Target: 4'-phosphopantetheinyl transferase family protein, from unclassified Bradyrhizobium: MTSPEAAPLSPPIAGAIHVWLAPLADVPINGAAAVLAPDEREQASRFVSASLTRRFICKRATLRQILASYARTRAADIAFGASAQGKPFLLGRDGAASPLEFNASDAGEHMLVAIAMQRPIGVDIETIRQIEQADDIIQQHFSVIERATYRRLRPEQRLLAFFTGWTRKEAYIKAIGLGLHLPLNSFSVAIDPAEPARLIEIDGSPTKAAEWTLLPIKVPNGHVGAVVARGLISNCQVGIWPSQ
Starting binder, a nanobody numbered sequentially along the chain shown: EVQLQASGGGFVQPGGSLRLSCAASGYLYNYYAVGWFRQAPGKEREFVSAIILGPNPITYYADSVKGRFTISRDNSKNTVYLQMNSLRAEDTATYYCAPAKGPFGLEDEEEYEYWGQGTQVTVSS

Predicted starting complex, target first:
Amino acid sequence: MTSPEAAPLSPPIAGAIHVWLAPLADVPINGAAAVLAPDEREQASRFVSASLTRRFICKRATLRQILASYARTRAADIAFGASAQGKPFLLGRDGAASPLEFNASDAGEHMLVAIAMQRPIGVDIETIRQIEQADDIIQQHFSVIERATYRRLRPEQRLLAFFTGWTRKEAYIKAIGLGLHLPLNSFSVAIDPAEPARLIEIDGSPTKAAEWTLLPIKVPNGHVGAVVARGLISNCQVGIWPSQ
Amino acid sequence: EVQLQASGGGFVQPGGSLRLSCAASGYLYNYYAVGWFRQAPGKEREFVSAIILGPNPITYYADSVKGRFTISRDNSKNTVYLQMNSLRAEDTATYYCAPAKGPFGLEDEEEYEYWGQGTQVTVSS
């Protein structure tokens, strides 16, 4: 981010995805603000606290810098569209949707950005913390399979299982881009952290689930991360932003 | 991008009622809840109420407002309401609404983003 002259990046090759872990804690705010679009700077001015303003600026600038490295343009020149359900996507120079697909998520002072070519992708990162409502959320929103797994886990395993499951479900939801129109209990992910990460079924169908790949992403202690993409992921390259 | 606008504040006598509105311009993509917080002068912002936006809405209330306030959603208008009854002097505050990234930790303001301007509620003594 503070290095606008970073080397250009090549897009993921067929079957590959790229995932960036970007720290947000030490982003220089003035440089970050300079790469935002005018409407983003106006939005930043509407937050009720300096902390929220800084967080928005750092997240948006980091995303712009990553995408600019792939698009071979200046970060300030990155343009976004939104799907009918509001999922952001990159616009090309002709104003049409770019074949470079992305998704981003942040928690604490960390951001994940996932990159793929011409395939839906979603990514999520969550901070593991005590949540009084976890049992209620599982019972009200998770699938029958996920609820059964949760009940079989030892109590000390349940908090990590909750965030593992939530993170994986969010990554899938973001990959398909339907937002609130997708019931959380209509699909199942593996929520036991000791089991391989996977999408178990969609609307009762393991065959539909097999059309997607779900992978865990290694993230700093106290967090969990996951990525979902359509089709097979033959190579998932994970890096720390900015790259060297 | 989502913009939430709180409105409906005003002056009311103790025991009276007000209805606040939180209207979204744009889609609430990847946001699971809307929460109301309030801040009286010289005090920290505190949680008031939240509602999960999905097909099975679940509502949450701070103990101080439970039984007096009701949060609801009009799906056709993409609007969340806070009905405030039996108002008291201690309810005087600026009320804010914001979307939450997930359906948990709803009492924690760090789960919410894009805090916009609030609406003033004043309950006369």
All structures and binding outcomes described here were computed; none was measured in an experiment.

The first step combined Y32W + E113D. In the starting binder, Tyr32 in CDR1 lay against the target's Trp166 and Glu170, two helix residues, and hydrogen-bonded to Glu170. Glu113 in CDR3 formed a salt bridge with the target's Lys59 but sat near Asp106, which is also acidic. The pair was predicted to be advantageous and became the incumbent. Trp32 kept the hydrogen bond to Glu170 and extended its contact to Leu180 and Leu184, while Asp113 paired with Arg55 instead of Lys59 and remained near Asp106. The larger aromatic surface of tryptophan probably suited this greasy patch, though the two swaps were not separated.

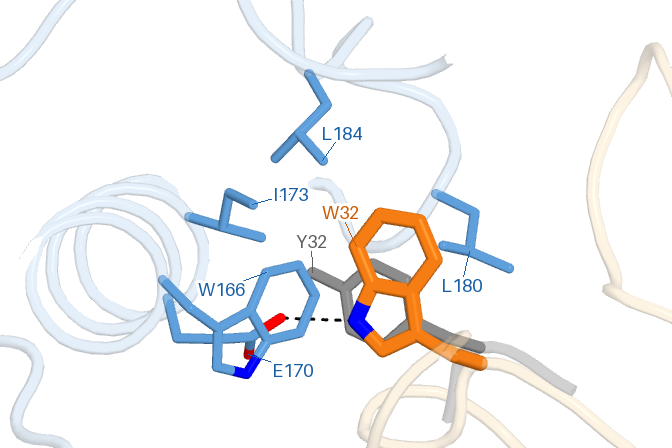
Y32W in CDR1, with the old side chain in gray, the new one in orange and the target's Trp166, Glu170, Ile173, Leu180 and Leu184 in blue. Throughout, dashed lines are the polar contacts of just the one model drawn; some don't hold up in repeat predictions, and the text doesn't count them.

The next step made four swaps, Y29R + P103R + G105R + L106P. In the incumbent, Tyr29 in CDR1 rested on the target's Gly86, Lys87, Pro88, Gly177 and Gly179, and its side chain hydrogen-bonded to the backbone of Lys174. In CDR3, Pro103 lay against Trp166, the backbone of Gly105 hydrogen-bonded to Gln133, and Leu106 made slight contact with Gln133. The combination was computed to be highly unfavorable, and the incumbent stayed. No reliable interface was modelled, so there are no new contacts to compare. Arg29 would have brought positive charge close to Lys87 and Lys174, a plausible contributor, but the blame cannot be divided among the four.

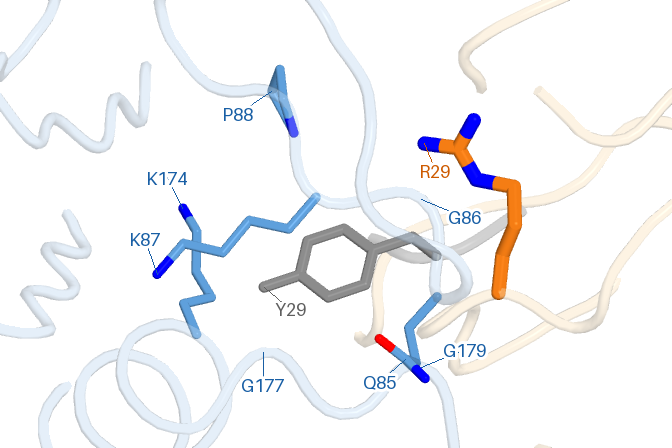
Y29R in CDR1, beside the target's Gln85, Gly86, Lys87, Pro88, Lys174, Gly177 and Gly179.

N30G + W32Y + I52T + A100K came next. Binder Asn30 grazed Glu170 and Lys174, and Trp32 held the contacts gained in the first step. Ile52 in CDR2 and Ala100 in CDR3 had no steady contact with the target. This set ranked far lower than the incumbent, which was kept. Again the model gave no dependable placement of the binder. Tyr32 had been present in the starting binder, whose interface was modelled, so that reversal alone is unlikely to account for the whole drop; the contacts do not say which companion mattered.

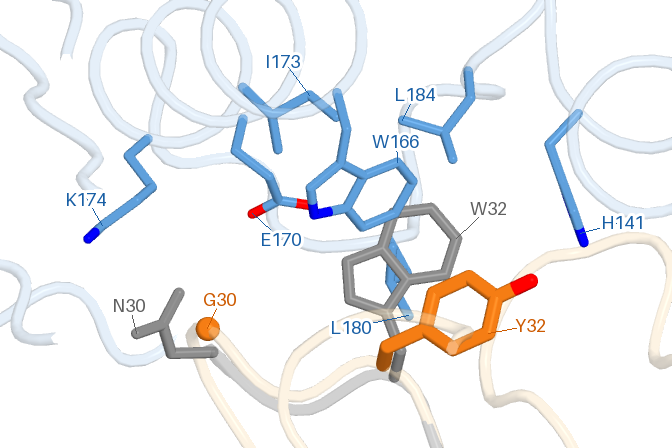
W32Y and N30G in CDR1, near the target's His141, Trp166, Glu170, Ile173, Lys174, Leu180 and Leu184.

The following step placed two arginines, I58R + G102R. Ile58 in CDR2 made only light contact with the target's Gln140 and His141, and Gly102 in CDR3 did little more than brush Trp166. Together the swaps ranked higher in the predictions, and this binder became the incumbent. Arg58 formed a salt bridge with Asp136. Arg102 formed one with Glu126, and its side chain also hydrogen-bonded to the backbone of Asp106 and Ile125, despite lying near the like-charged Arg129. Elsewhere, Asp113 returned to pairing with Lys59. The likely reason is that each arginine met an acidic target residue where the old side chain had offered no charge.

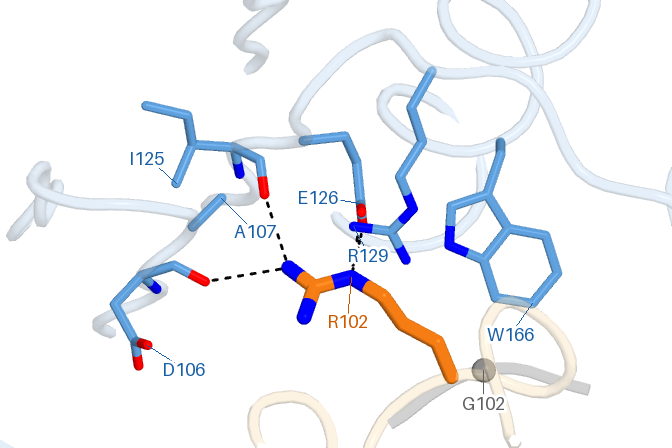
G102R in CDR3, surrounded by the target's Asp106, Ala107, Ile125, Glu126, Arg129 and Trp166.

N30T + F104V followed. Asn30 now hydrogen-bonded to Glu170 and lay against Lys174. Phe104 in CDR3 sat among the target's Arg129, Ile131, Gln133, Ile137, Phe162, Phe163 and Trp166. The pair was predicted to be damaging, and the incumbent held. Thr30 kept only Lys174, and Val104 kept Ile131, Gln133 and Ile137 but lost the aromatic residues and Arg129. Arg58 also lost its salt bridge, and Arg102 its backbone hydrogen bonds. Valine is smaller than phenylalanine and has no ring, which probably left the aromatic part of this pocket poorly filled.

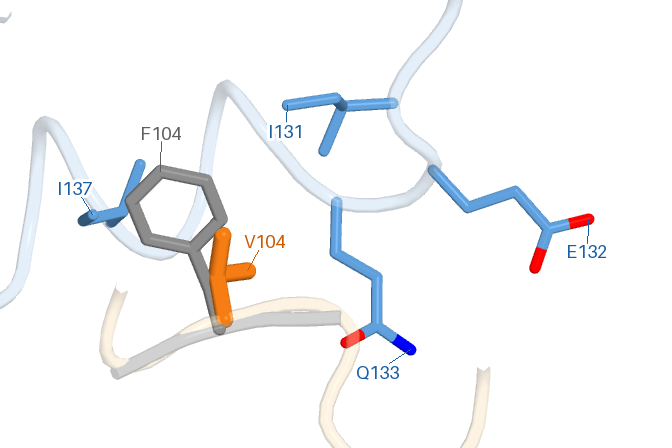
F104V in CDR3, with the old binder laid onto the new pose and the target's Ile131, Glu132, Gln133 and Ile137 shown.

The next step was N30S + R102A + P103I + F104V. Asn30, Arg102 and Phe104 had the roles already described, and Pro103 lay against Ile137 and Trp166. The set ranked far lower, leaving the incumbent in place. Ser30 touched Lys174 without the hydrogen bond to Glu170, and Ala102 lost the salt bridge with Glu126 and both backbone hydrogen bonds. Ile103 gained His141, while Val104 reached only Ile131, Ile137 and Phe162. Losing the charge at 102 and the ring at 104 together plausibly explains much of the drop, but their shares remain unknown.

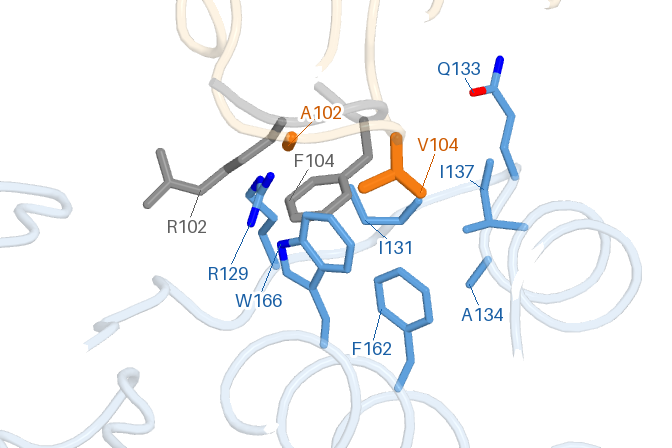
F104V and R102A in CDR3, near the target's Arg129, Ile131, Gln133, Ala134, Ile137, Phe162 and Trp166.

W32Y + R58I + R102G + L106A then restored three of the starting residues and shortened a fourth side chain. Trp32 was contacting Trp166, Leu180, Leu184 and Glu170; Arg58 paired with Asp136, and Arg102 with Glu126; Leu106 had no steady partner. The step was computed to be strongly unfavorable, and the incumbent was retained. The interface could not be modelled with confidence. The swaps removed two positive charges facing acidic target residues, which may have contributed, but no single swap can be held responsible.

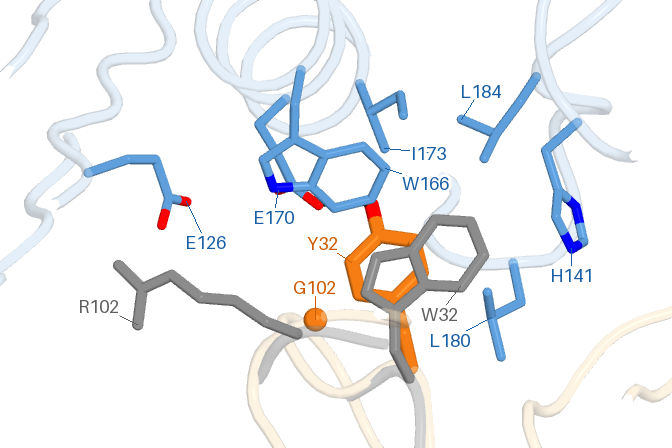
W32Y in CDR1 and R102G in CDR3, with the target's Glu126, His141, Trp166, Glu170, Ile173, Leu180 and Leu184.

G105Y + L106R altered neighboring CDR3 positions. Gly105 only skimmed Gln133, and Leu106 still had no steady contact. The pair was predicted to be tolerated, ranking about level with the incumbent, which was not replaced. Tyr105 lay against Arg129 and Ile131, and Arg106 against Gln133. Binder Asp108 gained a salt bridge with Arg129, but Phe104 gave up its contacts with Arg129 and Gln133. The new contacts may simply have been offset by those lost.

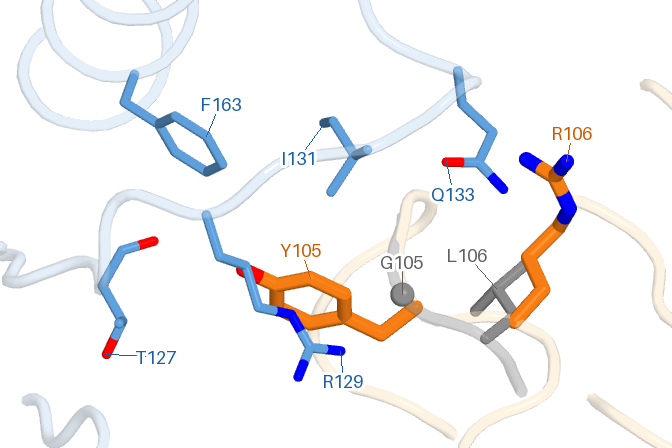
G105Y and L106R in CDR3, beside the target's Thr127, Arg129, Ile131, Gln133 and Phe163.

Next came N30D + R58H. Asn30 was hydrogen-bonded to Glu170 and in contact with Lys174, and Arg58 was paired with Asp136. Predicted binding was essentially unchanged, so the incumbent remained. Asp30 made little contact with Lys174, and His58 little with Gln140; binder Lys101 also lost its salt bridge with Asp106. The contacts alone would suggest a poorer result, so they do not explain the near tie. At most, the contacts at 30 and 58 seem less critical than they look.

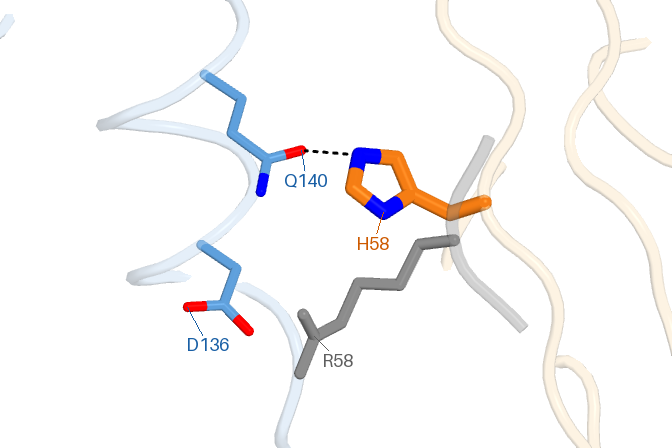
R58H in CDR2, near the target's Asp136 and Gln140.

Y31H + K101Y + R102K + F104T was the next combination. Tyr31 in CDR1 made slight contact with Leu180. Lys101 paired with Asp106 while sitting near the like-charged Lys59, Arg102 engaged Glu126 and nearby backbone, and Phe104 occupied its pocket. The step was predicted to be severely damaging, and the incumbent survived. The binder had no trustworthy modelled placement. Threonine is small and partly polar, a poor match for a pocket lined with aromatic residues, but three other swaps accompanied it.

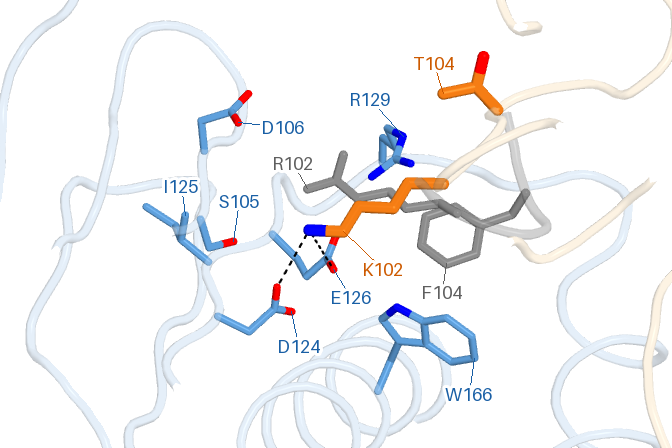
R102K and F104T in CDR3, with the target's Ser105, Asp106, Asp124, Ile125, Glu126, Arg129 and Trp166.

Y29R + W32F changed two CDR1 aromatics. Tyr29 lay across Gln85, Gly86, Lys87, Pro88, Gly177 and Gly179 and hydrogen-bonded to the backbone of Lys174; Trp32 combined its nonpolar contacts with the hydrogen bond to Glu170. The pair ranked far below the incumbent, which carried on. The modelled pose shifted. Arg29 retained only slight contact, now with Leu180 and His181, whereas Phe32 still covered Trp166, Leu180 and Leu184 and added His141, without the hydrogen bond. Phenylalanine cannot form that bond through its side chain, but the larger loss of contact was at position 29.

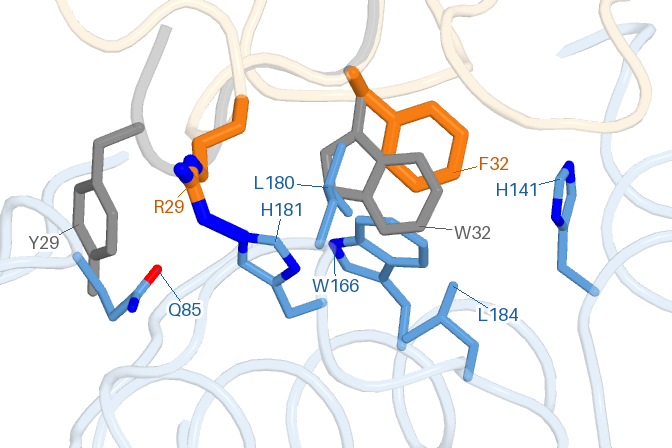
Y29R and W32F in CDR1, with the old binder laid onto the new pose and the target's Gln85, His141, Trp166, Leu180, His181 and Leu184 shown.

The next step was N56V + F104L + L106I + D113Y. Asn56 in CDR2 and Leu106 had no steady target contact, Phe104 filled the pocket around Phe162, Phe163 and Trp166, and Asp113 paired with Lys59. Together the swaps were computed to be very unfavorable, and the incumbent stood. No firm interface emerged. Leucine is greasy but lacks an aromatic ring, and tyrosine could not replace the negative charge facing Lys59; either might have mattered.

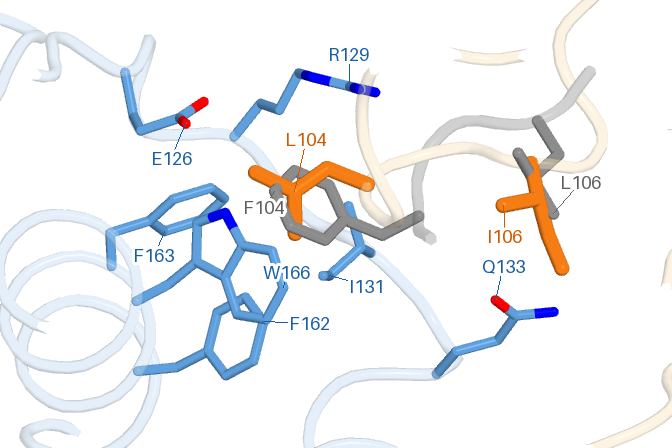
F104L and L106I in CDR3, near the target's Glu126, Arg129, Ile131, Gln133, Phe162, Phe163 and Trp166.

I52M + R58L + G105Y + E110N came after that. Ile52 and Glu110 had no steady target contact, Arg58 was paired with Asp136, and Gly105 barely met Gln133. The set was predicted to be advantageous and replaced the incumbent. Met52 reached His141, Leu58 exchanged the salt bridge for contact with Asp136, Ile137 and Gln140, and Asn110 met Leu52 of the target. Tyr105 lay against Arg129, Ile131 and Phe163, and its side chain hydrogen-bonded to the backbone of Thr127 and Arg129. Added contact at all four positions probably helped, but G105Y had brought no clear change alongside L106R, so it cannot claim the gain alone.

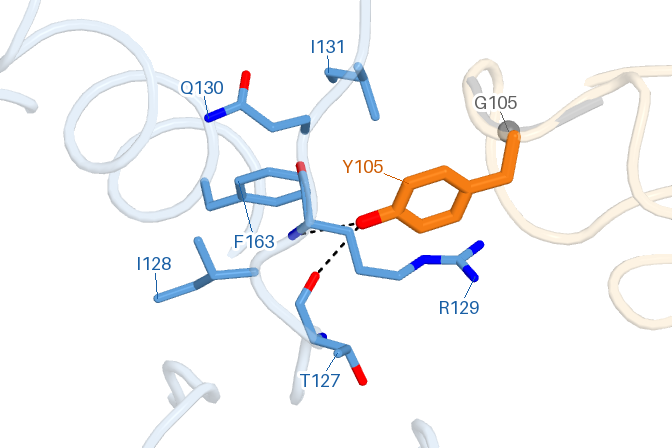
G105Y in CDR3, surrounded by the target's Thr127, Ile128, Arg129, Gln130, Ile131 and Phe163.

K101R + D108E exchanged residues for others of the same charge. Lys101 was now near Lys59 without its salt bridge to Asp106, and Asp108 was paired with Arg129. The result was predicted to be neutral, and the incumbent was unchanged. Arg101 paired with Asp106 but sat near both Arg55 and Lys59, and Glu108 kept the salt bridge with Arg129. At 101, the regained attraction may have been balanced by nearby like charge.

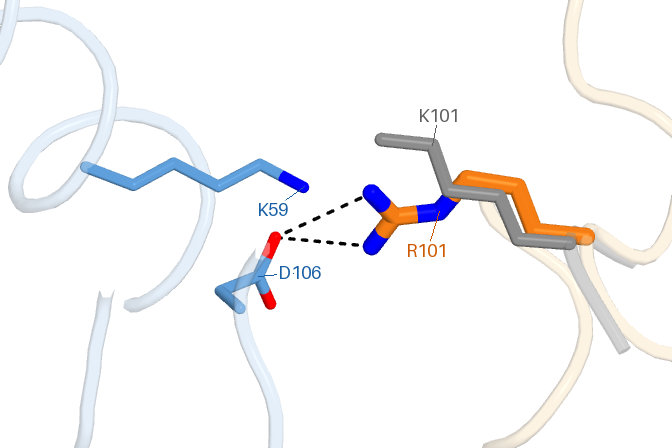
K101R in CDR3, beside the target's Lys59 and Asp106.

L106V + D108E was tried next. Leu106 had slight contact with Gln133, and Asp108 its salt bridge with Arg129. The pair ranked level with the incumbent, so nothing was carried forward. Val106 had no steady contact, while Glu108 again paired with Arg129. Preserving the negative charge at 108 probably preserved its role.

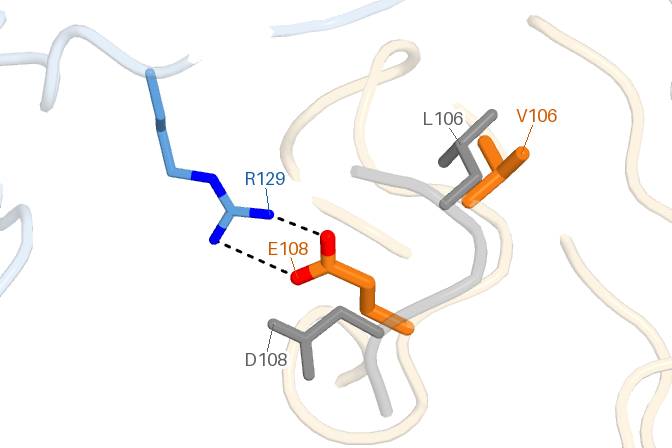
D108E and L106V in CDR3, near the target's Arg129.

The last step was A100K + R102H. Ala100 had no steady target contact, while Arg102 held its salt bridge with Glu126 and its hydrogen bonds to the backbone of Asp106 and Ile125. The pair ranked lower, and the incumbent was kept. Lys100 found no steady partner. His102 still touched and hydrogen-bonded to Glu126, but lost the salt bridge and both backbone hydrogen bonds. Histidine is shorter than arginine and often uncharged, which probably made it a weaker partner here.

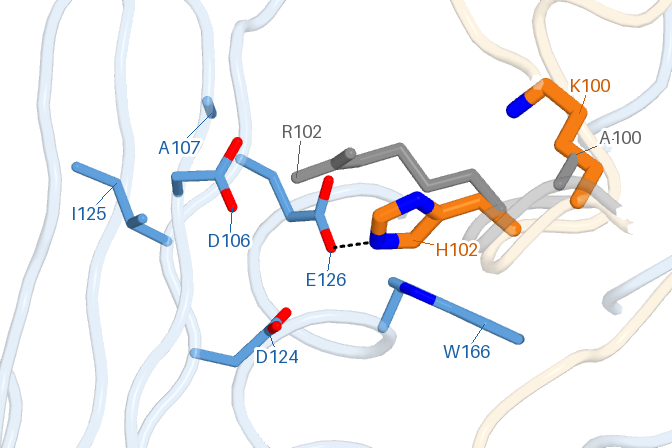
R102H and A100K in CDR3, with the target's Asp106, Ala107, Asp124, Ile125, Glu126 and Trp166.

The overall best was therefore the binder from the I52M + R58L + G105Y + E110N step, which also carried Y32W, G102R and E113D. It was predicted to be far better than the starting binder.
Final binder: EVQLQASGGGFVQPGGSLRLSCAASGYLYNYWAVGWFRQAPGKEREFVSAIMLGPNPLTYYADSVKGRFTISRDNSKNTVYLQMNSLRAEDTATYYCAPAKRPFYLEDENEYDYWGQGTQVTVSS

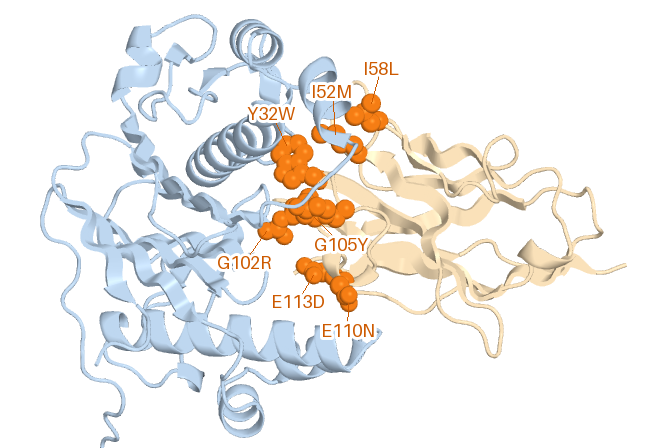
The whole final complex, with the target in pale blue, the binder in pale orange and the side chains that differ from the start as orange spheres.

For this target, the predictions favor a binder with aromatic side chains at 29, 32 and 104. Tyr29 suits the surface around Pro88 and Gly177, and arginine there appeared only in steps that ranked far lower. Trp32 suits Trp166, Leu180 and Leu184 while reaching Glu170. Phe104 suits the pocket formed by Ile131, Phe162, Phe163 and Trp166; valine, threonine and leucine all appeared in lower-ranked sets. Position 102 favors arginine facing Glu126, since alanine, glycine, lysine and histidine fared worse, though always with companions.

Position 108 favors a negative charge facing Arg129, and aspartate and glutamate seemed interchangeable. Tyr105 is promising beside Arg129 and Phe163, but its own contribution is unproven. Position 58 looks more flexible, having accepted arginine, histidine and leucine in different settings, and lysine or arginine served similarly at 101. The predictions advise against shrinking Phe104, placing positive charge at 29 or giving up the positive charge at 102. Because every step combined swaps, these lessons are best checked one swap at a time.